Researcher: The target is a helix-turn-helix protein from Tissierellales: MQLGNRIRTLRLELKMSQTELGKRALIPQTTISDWENSKSIPNVEEIKRIAKALGVSVVELLDDKPA

The starting nanobody, numbered sequentially along its chain, is: QVQLQESGGGLVQAGDSLRLSCAASGRTSSLYVMGWFRQAPGKEREFVAGIVLRIDKTHYADFVKGRFTISRDNVKNTVYLQMNSLKPEDTAVYYCAARKSVTRLGLWKNMDYWGQGTQVTVSS

A model of the two together, with the target as the first chain:
């Protein structure tokens, strides 16, 4: 599973818009959209911020295997 | 592990308010979500309200319609359910529940810990 799909899945489970996620992570909504659509990938700092905003650890964010 | 103790239930009249409390003890720092479920006689247990503890994001079932509010205190070990404008249909045993981990099965599924429940009875 691509990281962008993982971000989208977690965001939707939490009932967050891309705008709300961006506000929490201090990342523009358009950048989150690009990540979710696999147009770009986040750097290490962005991964840390998005994980915190989604309420998961970096390990939990990067673990895309089914439960 | 984690123990959950509900309090605040009782018998009230329609239109009244109640505040339920859930005190969590044990290894509470590992909890991911806490929430309230209810079960009326002859019905399946259903989600009422919950909070994602790491980000303080609240979720509500559709039937709540703004009547109930979930919150927690500064120490993060106690969660409250403020229930306003109570209806006879709200009569149920209310359970506090918590889960430690992220799951793909649904945010309010597969809870790890349950309280014993507190009865709420709303007479007309």
């Amino acid at each position: 599973m691509q990281l962008g799909n993982r971000i989208r899945t977690l965001r939707l489970e939490l009932k967050m818009s891309q705008t709300e996620l961006g506000k929490r992570a201090l990342i523009p909504q358009t950048t989150i959209s690009d990540w979710e659509n696999s147009k770009s990938i986040p750097n290490v700092e962005e991964i840390k911020r998005i994980a915190k905003a989604l309420g998961v650890s970096v390990v939990e964010l990067l673990d895309d295997k089914p439960a | 592990q984690v123990q959950l103790q509900e309090s605040g239930g009782g018998l009230v009249q329609a239109g009244d308010s109640l505040r339920l409390s859930c005190a969590a003890s044990g290894r509470t720092s590992s909890l991911y979500v806490m929430g309230w479920f209810r079960q009326a006689p002859g019905k399946e247990r259903e989600f009422v309200a919950g909070i994602v503890l790491r980000i303080d994001k609240t979720h509500y079932a559709d039937f709540v319609k703004g009547r109930f509010t979930i919150s927690r205190d500064n120490v993060k070990n106690t969660v409250y359910l403020q229930m306003n404008s109570l209806k006879p249909e709200d009569t149920a045993v209310y359970y506090c529940a918590a889960r430690k981990s992220v799951t793909r099965l649904g945010l309010w599924k597969n809870m790890d810990y349950w309280g014993q429940g507190t009865q709420v009875t709303v007479s007309s």

Modeller: Every structure and outcome here comes from computational prediction, with nothing measured at the bench.

Researcher: Does the nanobody with K57→H, K100→R and G106→S outperform the starting design, our incumbent?

Modeller: No, it is predicted to underperform, so these mutations are dropped. In CDR2, K57 forms a salt bridge with target E20. Histidine trades that for a hydrogen bond and reaches target L14, but binder I55 and H59 lose their hold on that leucine, which may outweigh the gain. Neither CDR3 position, 100 or 106, makes much contact before or after.

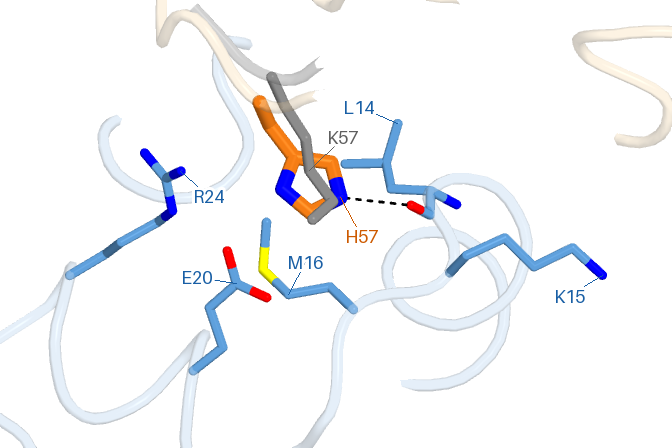
K57→H is shown with the old side chain in gray, the new in orange, and target L14, K15, M16, E20 and R24 in blue. Here and below, any dashes link polar atoms that lie close in one sampled model; some don't hold up in repeat predictions, and the text doesn't count them.

Researcher: Rank Y32→R, V33→I and K57→Y against the incumbent: which binds more strongly?

Modeller: The variant is predicted to be stronger and becomes the incumbent. In CDR1, Y32 only grazes the target, whereas arginine pairs with target E60 and hydrogen-bonds to the G55 backbone. Y57 gives up lysine's salt bridge but lies across target L14, M16, E20 and R24, bonding to the L14 and K15 backbones. It also removes a positive charge beside target R24. Either mutation could help; position 33 has no lasting contact.

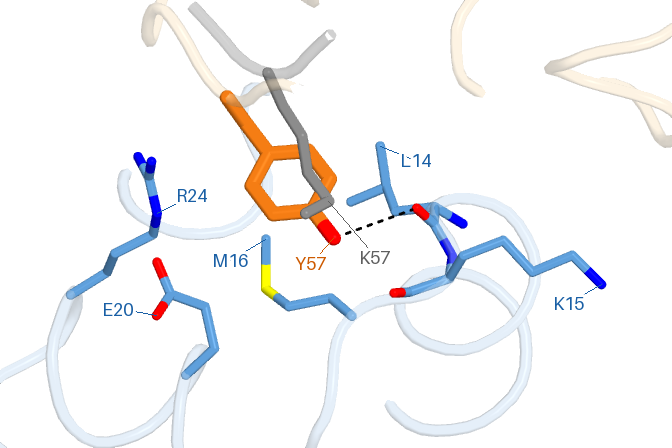
K57→Y is shown with target L14, K15, M16, E20 and R24.

Researcher: Is Y57→K with T103→G an upgrade?

Modeller: No, it's a large predicted downgrade. Lysine recovers the salt bridge to target E20 but loses tyrosine's backbone bonds and most of its packing. Glycine gives up threonine's contact with target L10. The restored charge pair seems a poor exchange for that much surface.

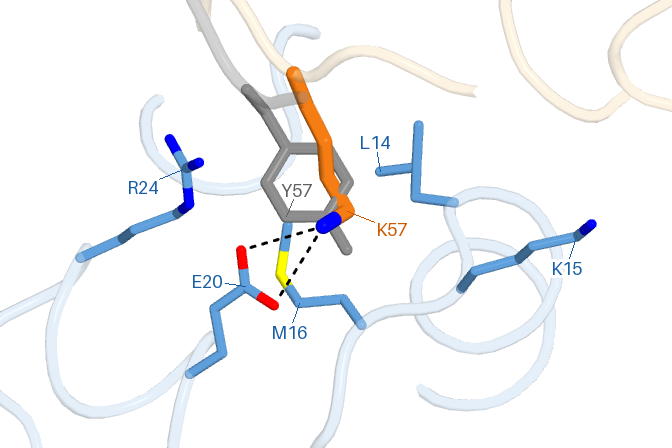
Y57→K appears beside target L14, K15, M16, E20 and R24.

Researcher: True or false: I55→P, L105→G and G106→I would outperform the incumbent.

Modeller: False, the variant is expected to underperform badly, and it has no reliable bound pose. In the incumbent, the backbones of I55 and G106 hydrogen-bond to target R24 and E13 respectively, while L105 rests against that glutamate. Introducing proline and relocating a glycine could disturb the shapes of both loops.

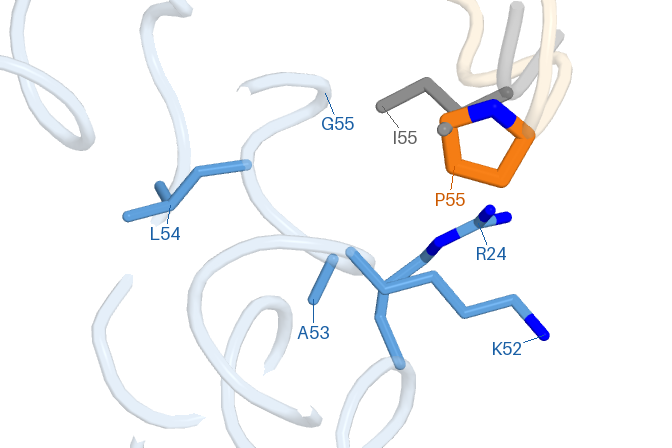
I55→P is drawn with target R24, A53, L54 and G55.

Researcher: Which direction does binding move with V102→A, R104→S and G106→V?

Modeller: Sharply downward in the prediction, with no dependable placement on the target. Binder V102 and R104 make only glancing contact, while G106 bonds through its backbone to target E13. A branched valine may fit poorly there, though this step cannot separate the mutations.

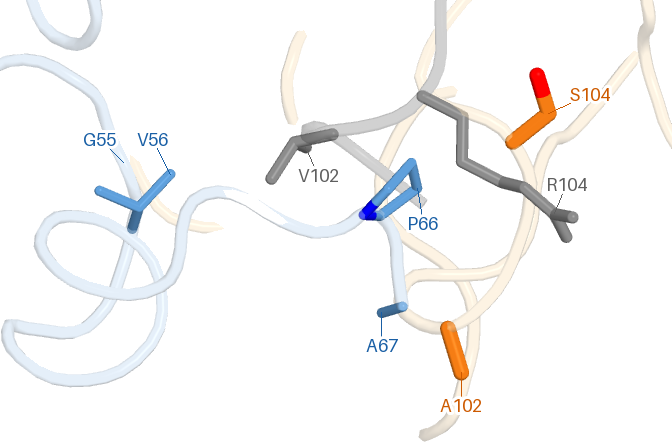
V102→A and R104→S are laid onto the earlier design's pose, near target G55, V56, P66 and A67.

Researcher: Does the variant with H59→W, L105→N and L107→R outperform the incumbent?

Modeller: No, it is predicted to do far worse, and its pose is uncertain. In the incumbent, H59 touches target K15, both leucines lean on target E13, and L107 also covers target L14. Polar replacements may spoil that packing, and tryptophan may be too bulky at 59.

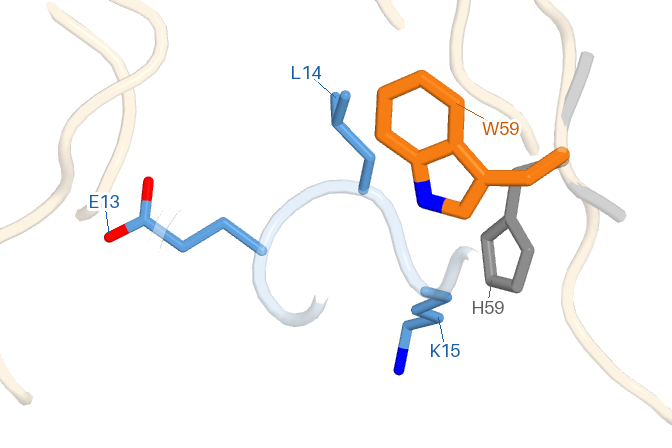
H59→W is shown with target E13, L14 and K15.

Researcher: How do R32→Y, Y57→K and T103→S together rank against the incumbent?

Modeller: The incumbent is predicted to bind more strongly. Y32 loses arginine's links to target G55 and E60, K57 returns a positive charge beside target R24, and S103 leaves target L10. The pose shifts, and binder V52 and R54 regain contacts, perhaps explaining why the loss is milder than in the earlier step with Y57→K.

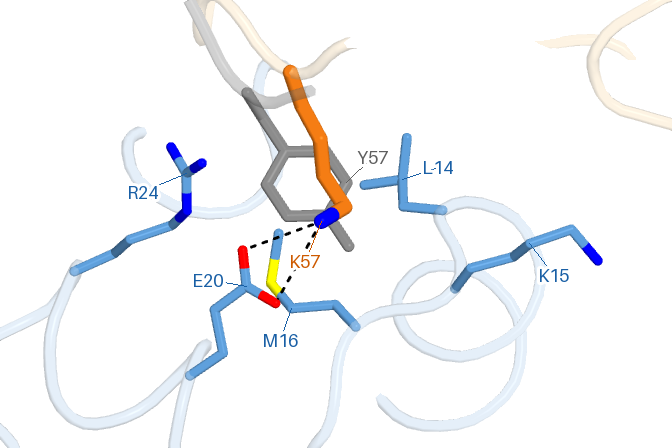
Y57→K is pictured among target L14, K15, M16, E20 and R24.

Researcher: Is R32→Y with W108→F an upgrade?

Modeller: No, it's a steep computed downgrade, without a trustworthy pose. Binder W108 lies against target L14 and K15 and hydrogen-bonds to the backbone at E13 and L14. Phenylalanine is smaller and lacks the indole NH, so it probably cannot do both jobs. Arginine's charge pairing with target E60 is removed too.

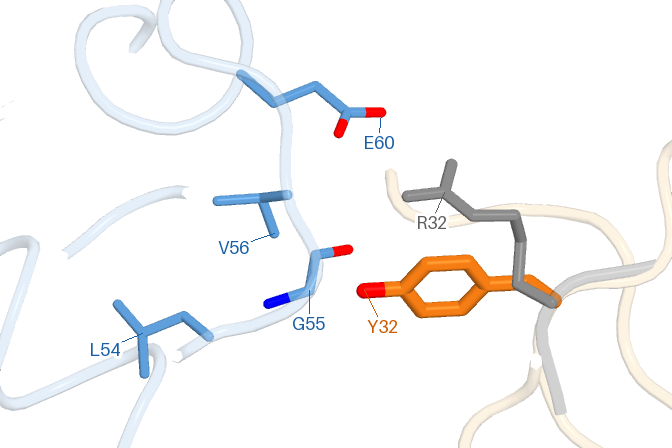
R32→Y is laid onto the earlier design's pose, beside target L54, G55, V56 and E60.

Researcher: True or false: I55→V with L107→A would outperform the incumbent.

Modeller: False, it is predicted to fall far short. Valine keeps the backbone bond to target R24, with packing moving from target G55 to A53. Alanine loses leucine's backbone bond to target E13 and scarcely reaches E13 or L14, and neighbouring binder W108 loses its own bond to E13. Shortening 107 looks the likelier cause.

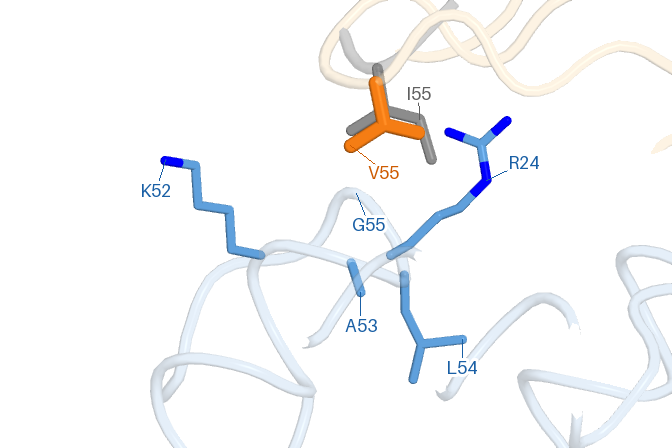
I55→V appears with target R24, A53, L54 and G55.

Researcher: Which way does binding move with R32→Y, Y57→L and W108→F?

Modeller: Far downward, as modelled. Y32 finds target L14 and the L54 backbone but forfeits the E60 salt bridge. L57 still touches target L14 and R24, without tyrosine's hydrogen bonds, and F108 makes no lasting contact. Hydrophobic character alone seems insufficient around target L14, where the backbone offers polar partners.

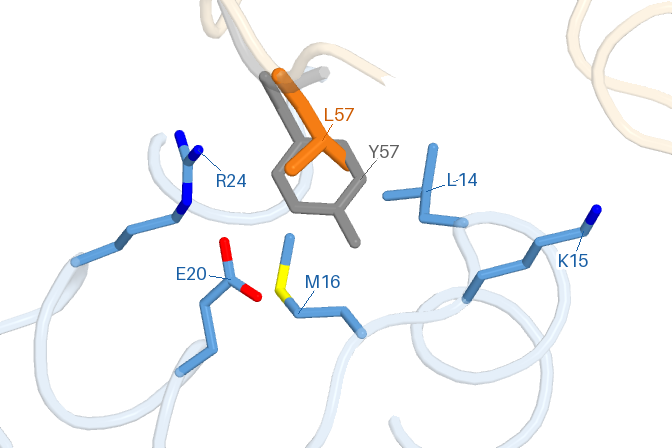
Y57→L is drawn beside target L14, K15, M16, E20 and R24.

Researcher: Does combining Y57→D, H59→R and L105→W outperform the incumbent?

Modeller: No, predicted binding is much weaker, and no convincing pose emerges. Judging from the incumbent, aspartate would replace a broad ring with a negative charge near target E20, and arginine would sit by positive target K15. Tryptophan might also crowd target E13.

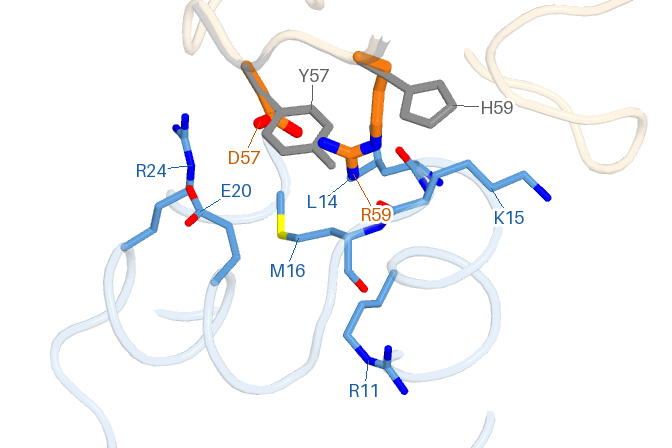
Y57→D and H59→R are laid onto the earlier design's pose, with target R11, L14, K15, M16, E20 and R24.

Researcher: Rank T103→D, L105→I and L107→I against the incumbent.

Modeller: The incumbent is predicted to be far stronger. D103 exchanges packing against target L10 for a salt bridge with target R6. Both isoleucines keep the leucines' packing partners, although 107 loses its backbone bond to target E13. These modest changes don't explain so large a drop.

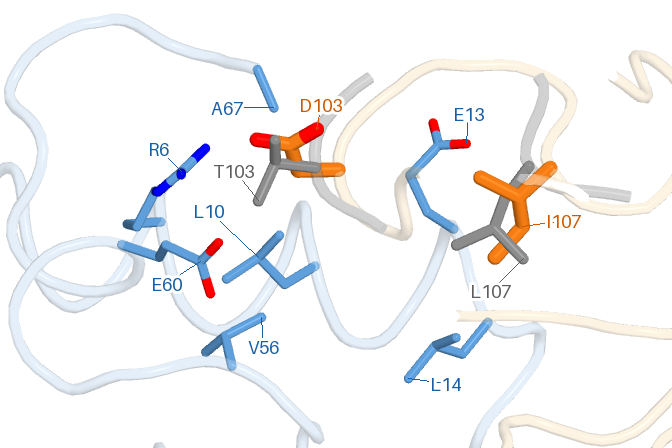
T103→D and L107→I are shown with target R6, L10, E13 and L14.

Researcher: Are R32→Y, T103→Y and L107→H an upgrade?

Modeller: No, they are a predicted downgrade. Y103 spreads over target R6, E60 and D63 through P66, and H107 preserves leucine's contacts. However, Y32 gives up the salt bridge to target E60 for packing nearby, and binder Y57 loses its bond to target L14. The added surface apparently fails to repay those polar losses.

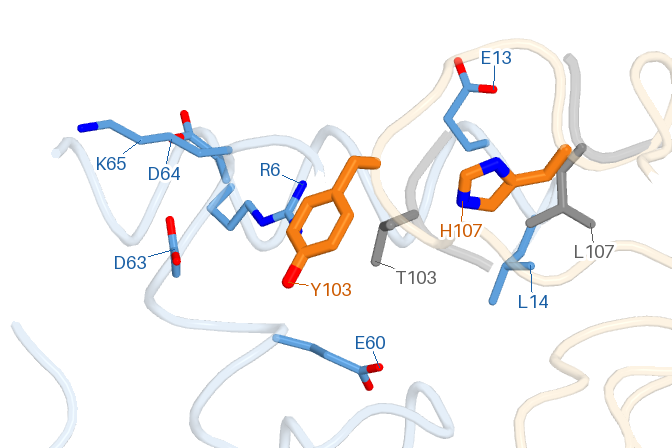
T103→Y and L107→H appear with target R6, E13, L14, E60, D63, D64 and K65.

Researcher: True or false: R104→F with L105→H would outperform the incumbent.

Modeller: False, it is expected to do much worse, and its placement is unresolved. Binder R104 only brushes target E13, P66 and A67, while L105 packs against E13. Losing leucine's fit or a positive charge near that glutamate might matter, but these light contacts leave the cause unclear.

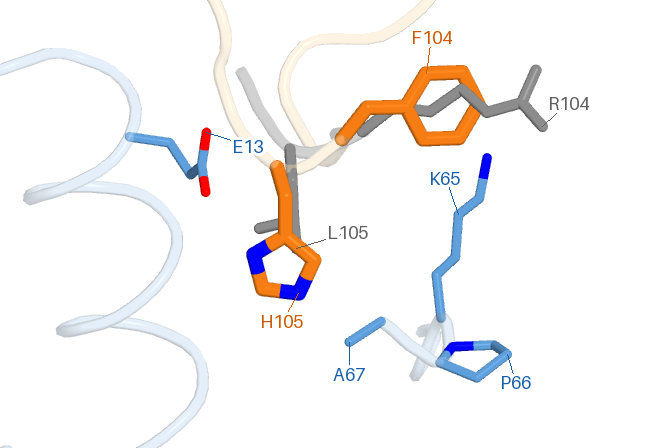
R104→F and L105→H are drawn with target E13, K65, P66 and A67.

Researcher: Where does binding go with Y57→I, T103→D and W108→Q?

Modeller: Steeply downward in the prediction, with no credible pose. The aromatic rings that flank target L14 and bond to its backbone are both gone, and a charge replaces threonine beside hydrophobic target L10. Too little packing may remain to seat the nanobody.

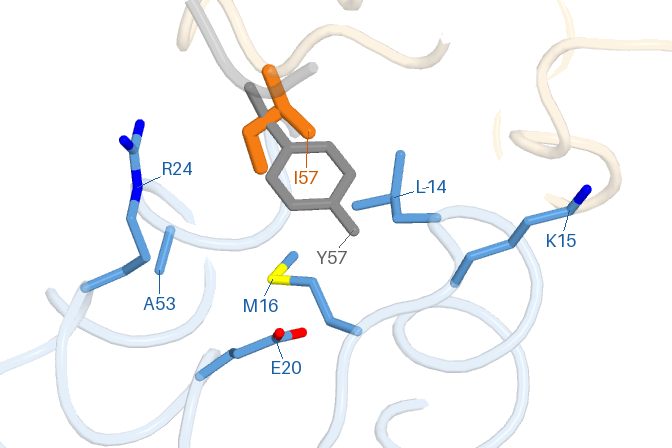
Y57→I is shown among target L14, K15, M16, E20, R24 and A53.

Researcher: Does Y57→R with H59→R outperform the incumbent?

Modeller: No, it is computed to underperform heavily and cannot be placed with confidence. In the incumbent, Y57 lies against target R24 and H59 against target K15. Arginines would bring like charges to both, so repulsion may compound the loss of the rings.

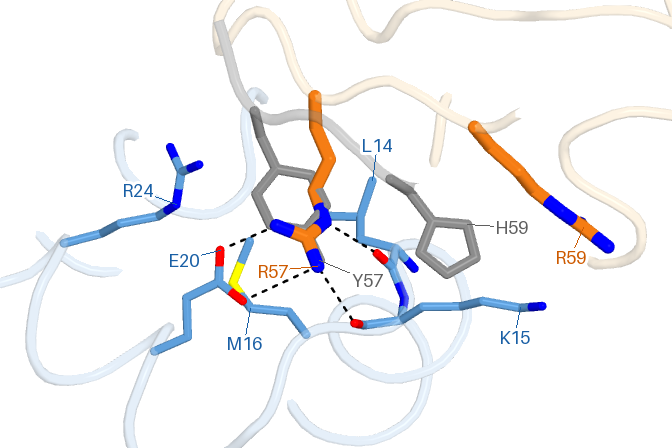
Y57→R and H59→R appear beside target L14, K15, M16, E20 and R24.

Researcher: Which binds more strongly, the incumbent or a variant with R32→S, I55→K and G106→L?

Modeller: The incumbent, by a wide predicted margin; the variant has no well-defined pose. Serine cannot replace arginine's salt bridge to target E60, lysine adds positive charge near target R24, and leucine adds bulk where the binder backbone approaches target E13. Any of these could contribute.

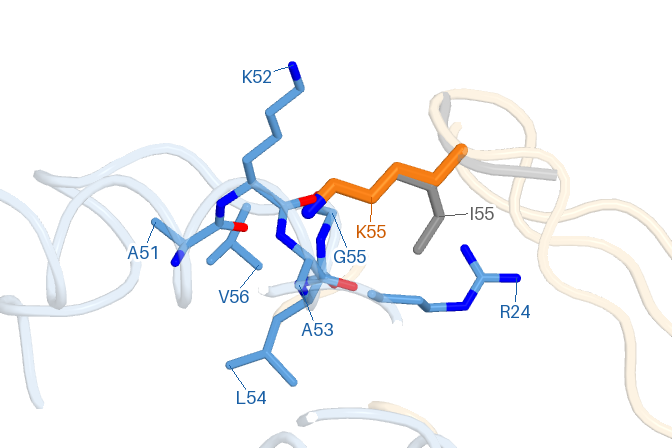
I55→K is laid onto the earlier design's pose, near target R24, K52, A53, L54 and G55.

Researcher: Is V52→N with T103→L an upgrade?

Modeller: Yes, it's a predicted upgrade and becomes the incumbent. In CDR2, V52 hardly reaches target L14, whereas asparagine packs against it. L103 rests on target E60, in place of threonine's contact with L10. Binder Y57 gains packing against target K15 but loses its bond to L14, and binder I55 leaves target G55. Neither new residue adds a polar bond to the target, so better shape fit is plausible, though neither can be credited alone.

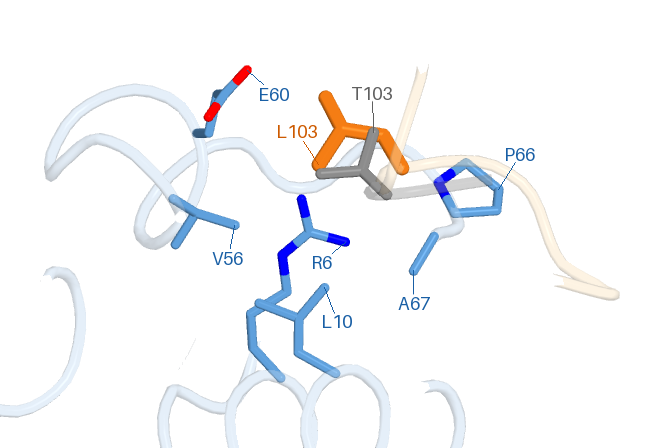
T103→L is shown with target R6, L10, V56, E60, P66 and A67.

Researcher: Which design is best overall?

Modeller: The one carrying Y32→R, V33→I, V52→N, K57→Y and T103→L. It is predicted to bind far better than the start, with moderate confidence in its interface: QVQLQESGGGLVQAGDSLRLSCAASGRTSSLRIMGWFRQAPGKEREFVAGINLRIDYTHYADFVKGRFTISRDNVKNTVYLQMNSLKPEDTAVYYCAARKSVLRLGLWKNMDYWGQGTQVTVSS

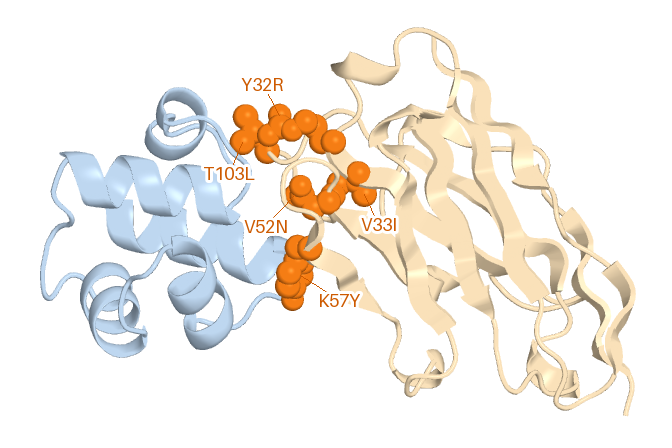
The whole final complex shows the target in pale blue and the binder in pale orange, with side chains that differ from the start as orange spheres.

Researcher: What does this target want from a binder?

Modeller: The predictions favor enclosing target L14 while hydrogen-bonding to the backbone around it. That means aromatics with hydrogen-bond donors at binder Y57 and W108, supported by N52 and H59, and a leucine-glycine-leucine stretch at 105 to 107 against target E13. At target G55 and E60, they favor the binder's positive R32 and R54, with L103 packing alongside and hydrophobic I55 against target A53 and L54.

They disfavor variants that replace the rings at 57 or 108, remove R32, shorten 107, enlarge G106, or put positive charge near target K15 and R24. Since every step combines mutations, each of these single-position preferences remains an inference.